Nanobody design against the small subunit of exodeoxyribonuclease 7

We begin on a mostly helical patch of the small subunit of exodeoxyribonuclease 7 from Actinomycetes. Methionine, valine and leucine side chains lie here among charged and polar ones, with a short loop alongside. This is the surface that our binder, a nanobody, covers.

Here is the target: MTNAGTDDANADVREFGYERARDELVNVVKMLEQGGLDLDDSLQLWERGEALAQRCEEHLAGARERVEQALSLTDDEDEDDEYEDEDED

And here is the starting binder: QVQLQESGGGLVQPGGSLRLSCAASGLISSSNAMSWYRQAPGKERELVATTFYGSGLTQYADSVKGRFTISRDNAKNTVSLQMNSLKPEDTAVYYCNLNEVYGGEEYEYWGQGTQVTVSS

The predicted pose of the binder on its target:
């Protein structure tokens, strides 16, 4: 979920790192589960949760991409580099 | 340890106004919500209003929406509840509540409560 307009209440989520997005998402889910909110307020809170979840997914996708790139470079350089480690003596 | 201190309760006539305040002390994460709950004699405790750190999102029970306003000073970790157009049905002990997440773990804190009585 990205910036949809000038008054997007969830625009700040784009600035969140993974841990902050995760922790705020846990907090939002707990508050939704407690109940007692009217429907419109529950929907607003749910939309916040959706934005936070998307932000978490963006971080995880980025991390997965960096790992895949590192593994591709490692595959190209071959396992011989690890066999040259001093522990192979 | 987080501690919550409420103030502002009292006796008021129907149609009147009161402002409750709650200050949180201690280390509090940025992933938190502060709420007001109330419990009338013989009733279960019920959520009145919630506000979230930073986002400015506010949440209300149907019974108070339009009459009560929750607001928060994030720098002081102080939440207020402005209660207007008070009715006898609003008579209850009002409790401040903090829900936070720190390091992926959930924590909940309650104040001692402040009495609000709406009576002629």
């Amino acid at each position: 979920m990205t910036n949809a307009g000038t008054d997007d209440a969830n625009a700040d989520v784009r600035e969140f790192g993974y841990e902050r997005a995760r922790d705020e998402l846990v907090n939002v889910v707990k508050m939704l589960e407690q109940g007692g909110l009217d429907l419109d307020d529950s929907l607003q809170l749910w939309e916040r949760g959706e934005a936070l979840a998307q932000r978490c997914e963006e971080h995880l996708a980025g991390a997965r991409e960096r790992v895949e790139q590192a593994l591709s470079l490692t595959d190209d350089e071959d396992e011989d580099d690890e066999y040259e480690d001093e522990d192979e003596d | 340890q987080v501690q919550l201190q409420e103030s502002g309760g009292g006796l008021v006539q129907p149609g009147g106004s009161l402002r409750l305040s709650c200050a949180a002390s201690g280390l509090i994460s940025s992933s938190n919500a502060m709420s007001w709950y109330r419990q009338a004699p013989g009733k279960e405790r019920e959520l009145v209003a919630t506000t979230f750190y930073g986002s400015g999102l506010t949440q209300y029970a149907d019974s108070v929406k339009g009459r009560f306003t929750i607001s928060r000073d994030n720098a002081k970790n102080t939440v207020s509840l402005q209660m207007n157009s008070l009715k006898p049905e609003d008579t209850a002990v009002y409790y401040c509540n903090l829900n936070e997440v720190y390091g992926g773990e959930e924590y909940e804190y309650w104040g001692q409560g402040t009495q609000v009585t709406v009576s002629s």

All the structures and changes in binding come from computer prediction, and none from experiment. Numbering runs sequentially along each chain, without an antibody scheme. Each step edits the best binder so far, which we call the template.

Step 1. We make p.Ser35Arg, p.Phe52Ser and p.Leu57Phe together, and the modelled interaction gets much weaker. In the template's CDR2, Phe52 rests on target Val28, Met31 and Leu45, and Leu57 on target Arg48, while Ser35 in CDR1 only grazes target Met31. The variant cannot be placed reliably on the target. Losing the aromatic cover over a hydrophobic patch is a plausible cause, but any of the edits could contribute.

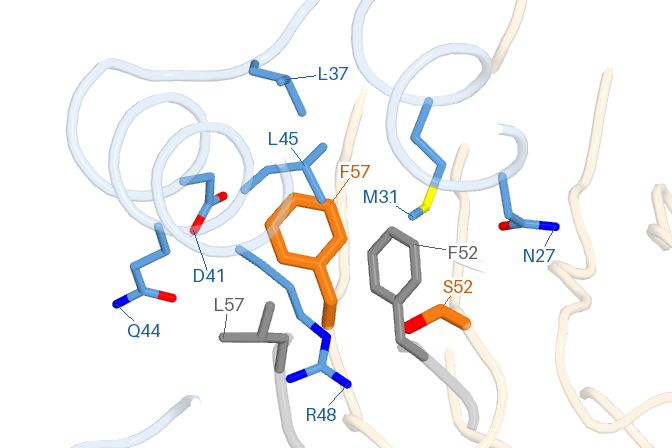
Edits p.Leu57Phe and p.Phe52Ser near target Met31, Leu45 and Arg48, with old side chains gray, new ones orange and target residues blue. Dashes in these pictures mark polar contacts in a single prediction; the description keeps to bonds found in a majority of the models.

Step 2. With p.Asn99Asp, in CDR3, the predicted effect is strongly negative. Binder Asn99 lies against target Lys30 and Met31, and its backbone hydrogen-bonds to target Asn27. We get no trustworthy structure of the new complex. Since aspartate has nearly the same shape, the new charge or the lost amide donor is the likely trouble.

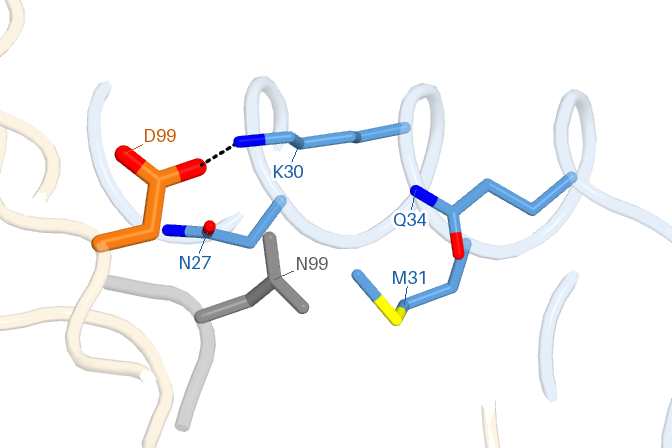
Edit p.Asn99Asp with target Asn27, Lys30, Met31 and Gln34.

Step 3. The CDR3 edit p.Val101Gly is predicted to destabilize the complex greatly. The valine nestles against target Asp23, Val26 and Asn27. Glycine removes that side chain and makes the loop more flexible, either of which may explain why the binder's position becomes uncertain.

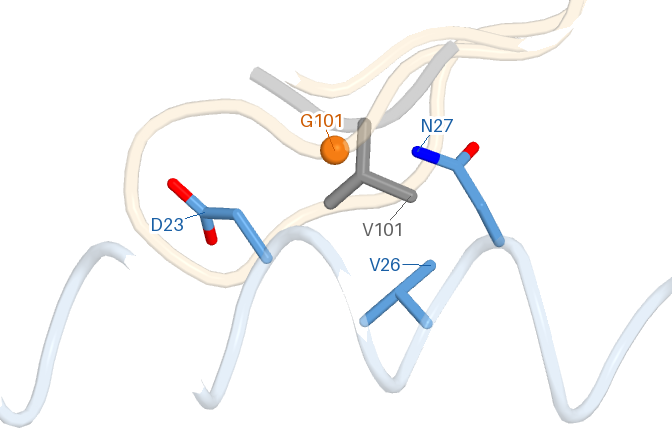
Edit p.Val101Gly beside target Asp23, Val26 and Asn27.

Step 4. We combine p.Ala33Asp, p.Asn99Asp and p.Glu106Phe, and the modelled interface deteriorates sharply. In the template, Ala33 touches target Met31, while Glu106 lies on target Val26 and forms a salt bridge with target Lys30. Phenylalanine cannot make that bridge, but we have no dependable new contacts to inspect. The edit at 99 is damaging by itself, so we learn little about the others.

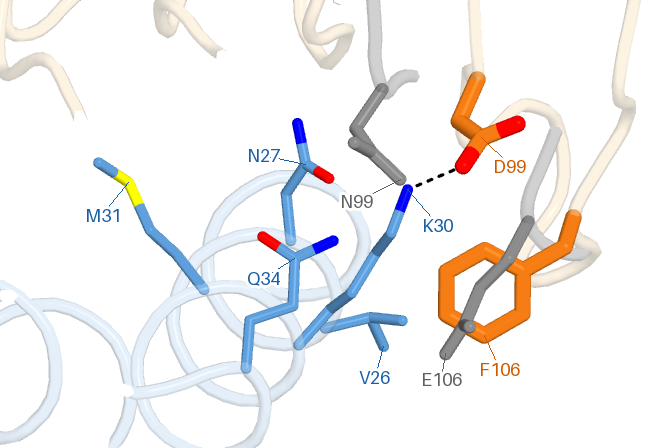
Edits p.Asn99Asp and p.Glu106Phe near target Val26, Asn27 and Lys30.

Step 5. In CDR1, p.Ser31Arg makes the modelled interaction far weaker. The small serine sits against target Asp23 and Glu24, so a positive charge looks like a natural partner. Yet no convincing bound arrangement emerges, and the old contacts do not tell us why.

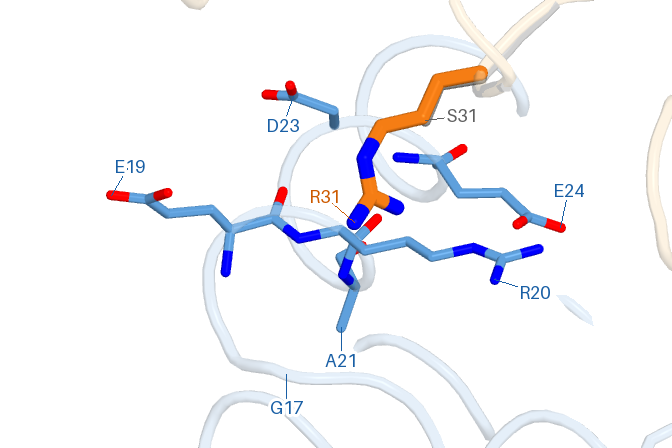
Edit p.Ser31Arg, laid onto the template's pose, near target Arg20, Asp23 and Glu24.

Step 6. At the same position, p.Ser31Met has a large negative predicted effect. A long nonpolar chain replaces the hydroxyl next to target Asp23 and Glu24, and again the binder's placement is unreliable. Methionine may be a poor match for those acidic neighbours, though arginine's result shows that polarity cannot be the whole story.

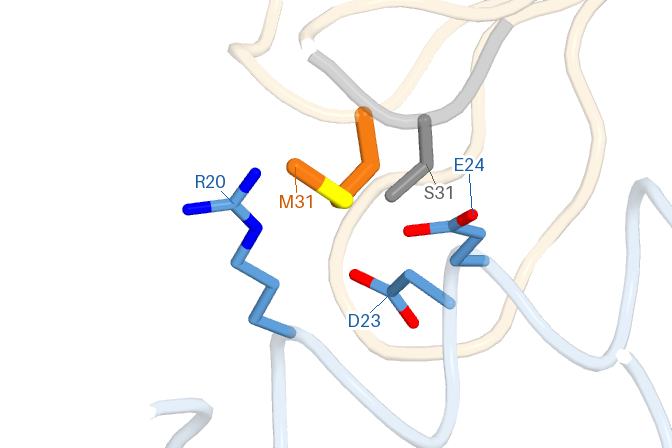
Edit p.Ser31Met with target Arg20, Asp23 and Glu24.

Step 7. With p.Ala33Gln, p.Ser55Asn and p.Asn99Gln, the modelled interface deteriorates. Binder Gln33 still touches target Met31, binder Asn55 stays at the fringe near target Arg48, and binder Gln99 hydrogen-bonds to target Lys30. However, positions 33 and 99 both lose their backbone hydrogen bonds to target Asn27. The framework also loses hydrogen bonds, from Tyr37 to target Gln34 and from Tyr60 to target Asp41. Perhaps the longer side chains together nudge the binder out of register.

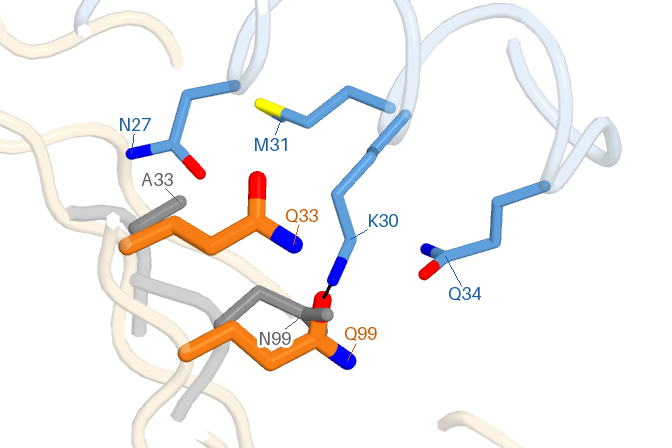
Edits p.Asn99Gln and p.Ala33Gln near target Asn27, Lys30 and Met31.

Step 8. Taken alone, p.Leu57Phe is predicted to destabilize the complex severely. The leucine leans on target Arg48, and the variant gives no reliable picture of what replaces that contact. Both side chains are hydrophobic, so we suspect the size or flat shape of the ring. This edit could also account for step 1 without help.

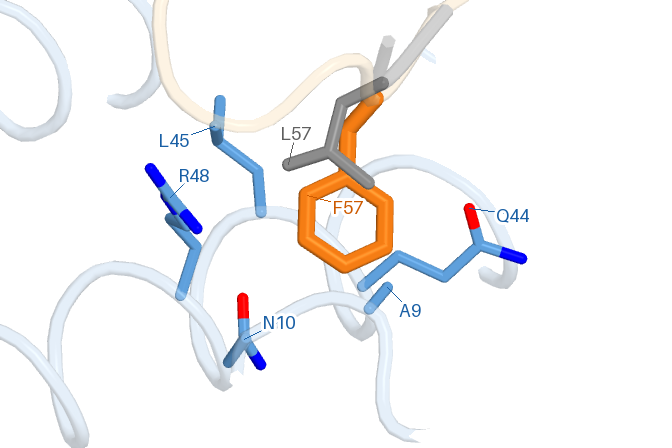
Edit p.Leu57Phe, laid onto the template's pose, near target Gln44, Leu45 and Arg48.

Step 9. With p.Asn32Ser, in CDR1, the modelled interaction gets stronger. Old and new residues alike only brush target Asn27, and the changes happen around them. The backbone of binder Ser31 gains a hydrogen bond to that asparagine, binder Phe52 settles against it, and binder Tyr37 closes on target Gln34. Some packing is lost, including that of binder Gln59 on target Leu37. The benefit seems indirect, perhaps through the shape of the loop. We carry Ser32 forward in the template.

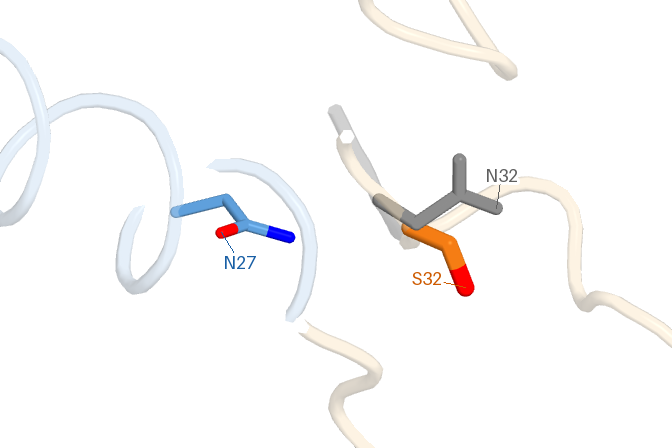
Edit p.Asn32Ser beside target Asn27.

Step 10. Next come p.Ser30Tyr, p.Thr50Trp and p.Glu108Tyr, and the predicted effect is strongly negative. Binder position 30 remains marginal, and Tyr108 touches target Lys30 without the salt bridge that glutamate makes. Trp50 keeps threonine's contact with target Met31 and extends to target Leu45, while binder Phe52 loses both of those partners. It looks as though the bulky indole displaces a useful neighbour, although this step does not isolate it.

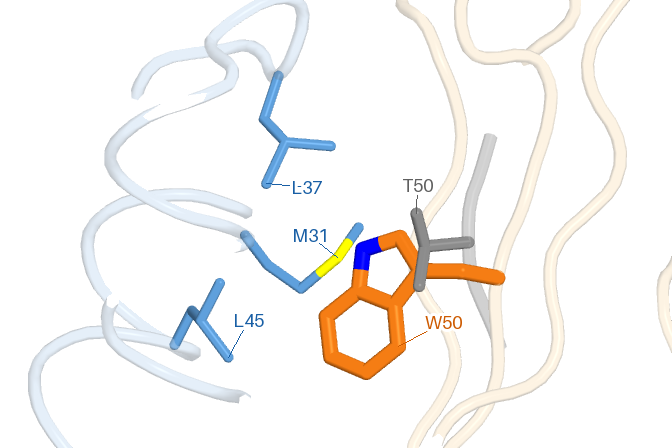
Edit p.Thr50Trp with target Met31, Leu37 and Leu45.

Step 11. We repeat p.Asn99Asp on the present template, and the modelled interaction gets weaker. This time we can read the contacts. Asparagine's side chain hydrogen-bonds to target Asn27 and Lys30. Aspartate makes a salt bridge with the lysine and keeps the backbone bond, but gives up the side-chain bond and packing with target Asn27. Apparently the new charge pair does not repay the loss of an amide that can both donate and accept hydrogen bonds.

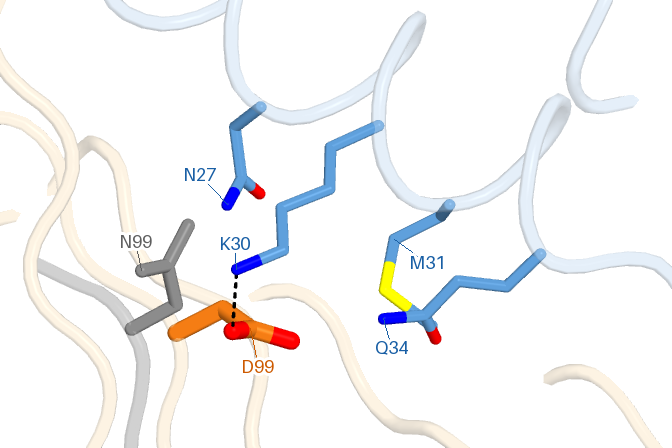
Edit p.Asn99Asp among target Asn27, Lys30, Met31 and Gln34.

Step 12. Under p.Phe52Asn, the modelled interface deteriorates greatly. The ring spans target Asn27, Val28, Met31 and Leu45, whereas the replacement offers only a hydrogen bond to target Asn27. Nearby, binder Thr50 lets go of target Met31, and binder Leu57 of target Arg48. We infer that a small polar group cannot stand in for broad hydrophobic cover, which also fits the serine in step 1.

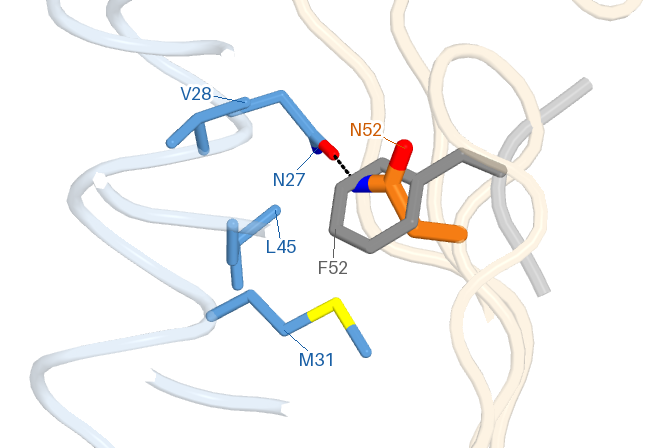
Edit p.Phe52Asn with target Asn27, Val28, Met31 and Leu45.

Step 13. The CDR2 edit p.Thr58Asn is predicted to stabilize the complex. Threonine scarcely reaches target Asp41 and Gln44, and asparagine only skims the aspartate. Over in CDR1, binder Ser30 gains a hydrogen bond to target Arg20, and binder Ser31 trades its bond to target Asn27 for one to the backbone of target Glu24. Some packing from step 9 disappears too. The local contacts do not explain the gain, but Asn58 joins the template.

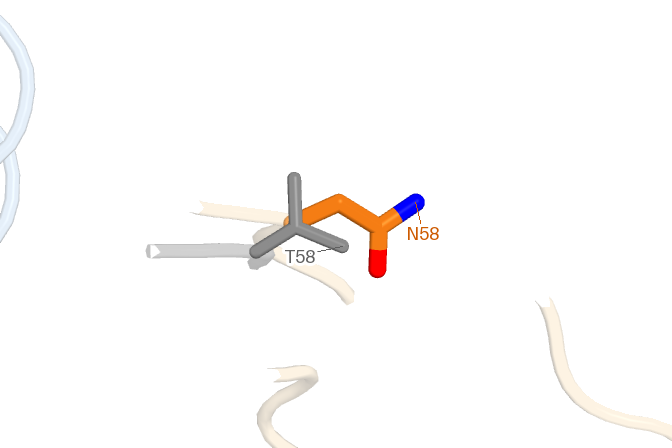
Edit p.Thr58Asn, with no target residue close enough to be drawn.

Step 14. We return to p.Ser31Arg, and on this template the predicted effect is negative. Arginine lies along target Arg20, forms a salt bridge with target Asp23 and bonds through its backbone to target Asn27. In exchange, serine's contacts with target Glu24 go, as do binder Ser30's bond to target Arg20 and binder Ala33's packing on target Met31. The charges pair up, but the losses seem to outweigh that.

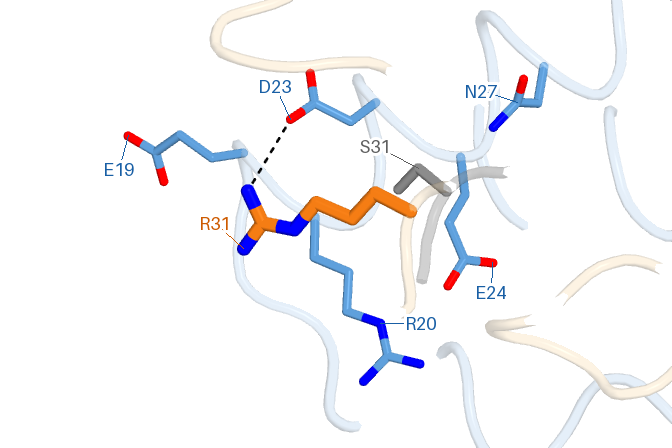
Edit p.Ser31Arg near target Arg20, Asp23, Glu24 and Asn27.

Step 15. We make p.Ser31Lys, p.Gln59Val and p.Glu108Pro together, and the modelled interface improves. Binder Lys31 makes the same contacts as the arginine just did, salt bridge to target Asp23 included, so that bridge alone is an unlikely explanation. Binder Val59 gives up glutamine's hydrogen bond to the backbone of target Asp41, stays against target Leu37 and Asp41, and adds target Leu45, plausibly extending the hydrophobic contact. Binder position 108 goes from grazing target Lys30 to having no lasting contact. We cannot divide the credit, and all three edits enter the template.

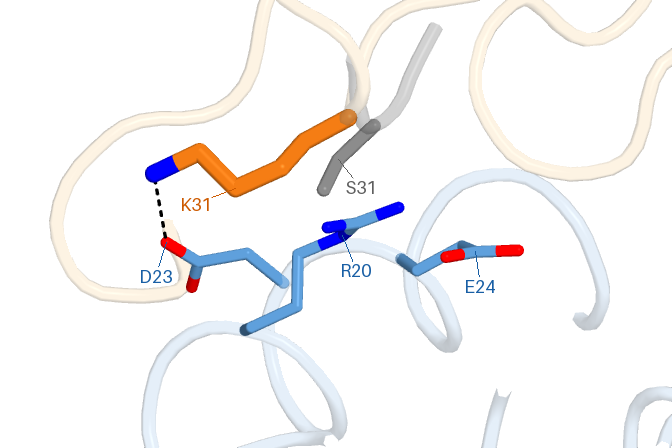
Edit p.Ser31Lys beside target Arg20, Asp23 and Glu24.

Step 16. In CDR2, p.Thr50Phe weakens the modelled interaction. Like threonine, the ring touches target Met31, so its extra bulk brings no new partner. Binder Phe52 leaves target Asn27 and meets target Glu24 and Arg48, while binder Lys31 loses its packing on target Asp23 and its backbone bond to target Asn27. As with tryptophan, a large residue here appears to crowd its neighbours.

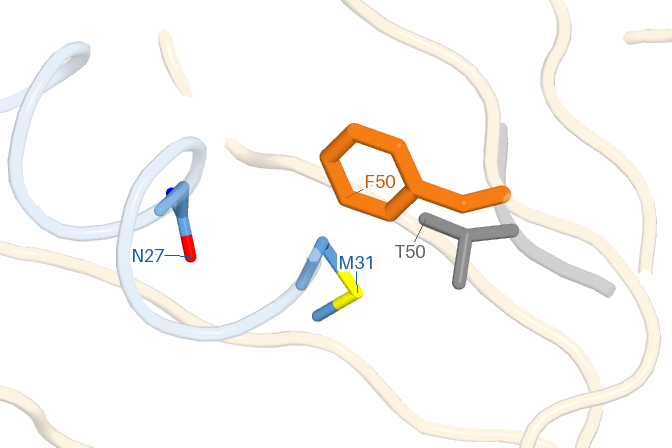
Edit p.Thr50Phe with target Asn27 and Met31.

Step 17. Together, p.Asn58Gly, p.Asn99Ser and p.Gly103Ala are predicted to destabilize the complex. Binder positions 58 and 103 stay peripheral. Ser99 preserves the hydrogen bonds to target Asn27 but no longer fits snugly against it. Binder Glu106 shifts its packing from target Val26 to Lys30, and binder Ser55 parts from target Arg48. A looser fit at 99 may matter, but so may the change in loop flexibility from adding or removing a glycine.

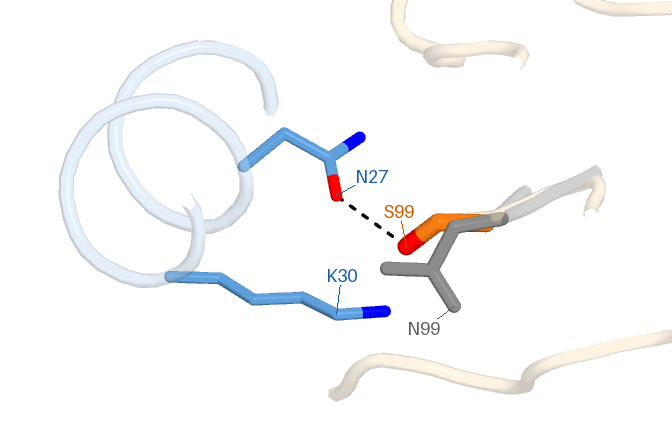
Edit p.Asn99Ser near target Asn27 and Lys30.

Step 18. With p.Tyr102Phe, in CDR3, the modelled interaction is essentially unchanged. Either ring makes only glancing contact with target Asp23, which suggests that the hydroxyl contributes little. Binder Leu57 and Val59 slip away from target Leu45 at no evident cost. The template keeps its tyrosine.

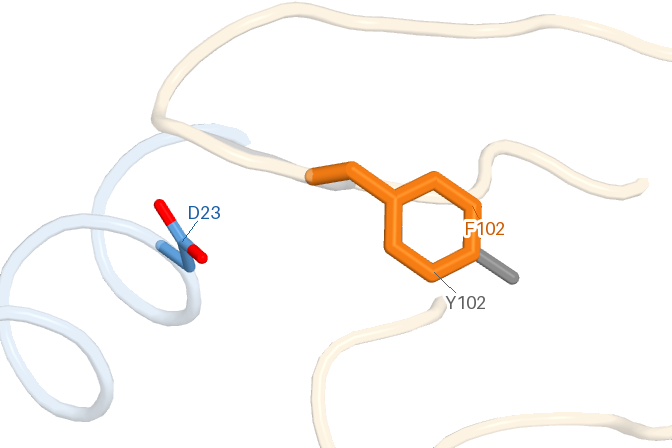
Edit p.Tyr102Phe beside target Asp23.

Step 19. For p.Asn58Asp, the predicted effect is about neutral. We might expect repulsion from target Asp41, but neither side chain does more than approach it, probably too loosely for the charge to matter. Asn58 stays in the template.

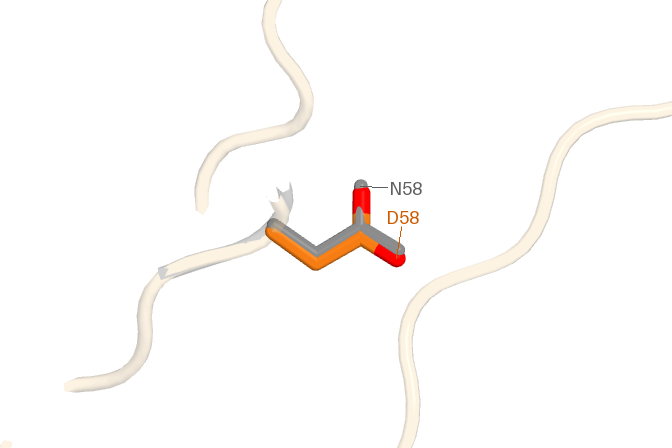
Edit p.Asn58Asp, with no target residue near enough to appear.

Our best design is therefore the one from step 15, carrying p.Ser31Lys, p.Asn32Ser, p.Thr58Asn, p.Gln59Val and p.Glu108Pro. Its modelled interaction is far stronger than that of the starting binder, and its interface is predicted with confidence.

Here is its sequence: QVQLQESGGGLVQPGGSLRLSCAASGLISSKSAMSWYRQAPGKERELVATTFYGSGLNVYADSVKGRFTISRDNAKNTVSLQMNSLKPEDTAVYYCNLNEVYGGEEYPYWGQGTQVTVSS

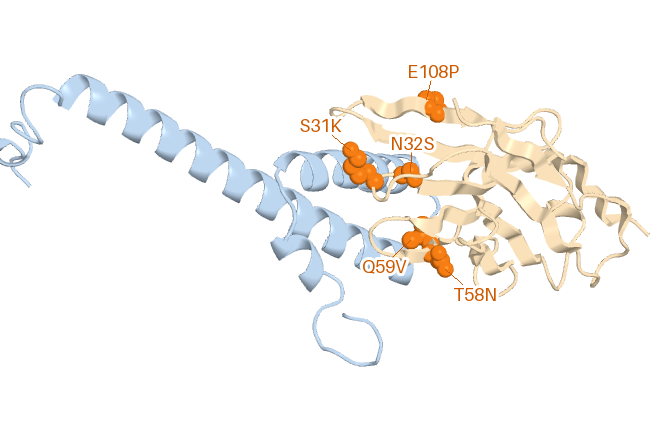
The whole final complex, with the target pale blue, the binder pale orange and the side chains that differ from the start as orange spheres.

So what does this target want from a binder? Over target Val28, Met31 and Leu45, the predictions favor a broad hydrophobic side chain, binder Phe52, with more modest neighbours: threonine at 50 and leucine at 57. Binder Val59 fits beside them, though we see it only in combination. Around target Asn27, they favor backbone hydrogen bonds and the neutral amide of binder Asn99, with binder Val101 covering target Asp23 and Val26.

Around that centre, the best model pairs binder Lys31 with target Asp23, binder Glu106 with target Lys30, and binder Lys65 with target Asp38 and Asp41. Framework Tyr37 and Tyr60 add hydrogen bonds. The separate worth of these contacts is untested. The predictions also favor serine at binder position 32 and asparagine or aspartate at 58, so residues that hardly meet the target deserve attention.

What they disfavor in the binder is an aromatic ring at 50 or 57, a small polar residue at 52, aspartate at 99, glycine at 101, and arginine or methionine at 31. On this surface, a new salt bridge is not enough to make a design better, and we have to weigh it against the packing and hydrogen bonds it displaces.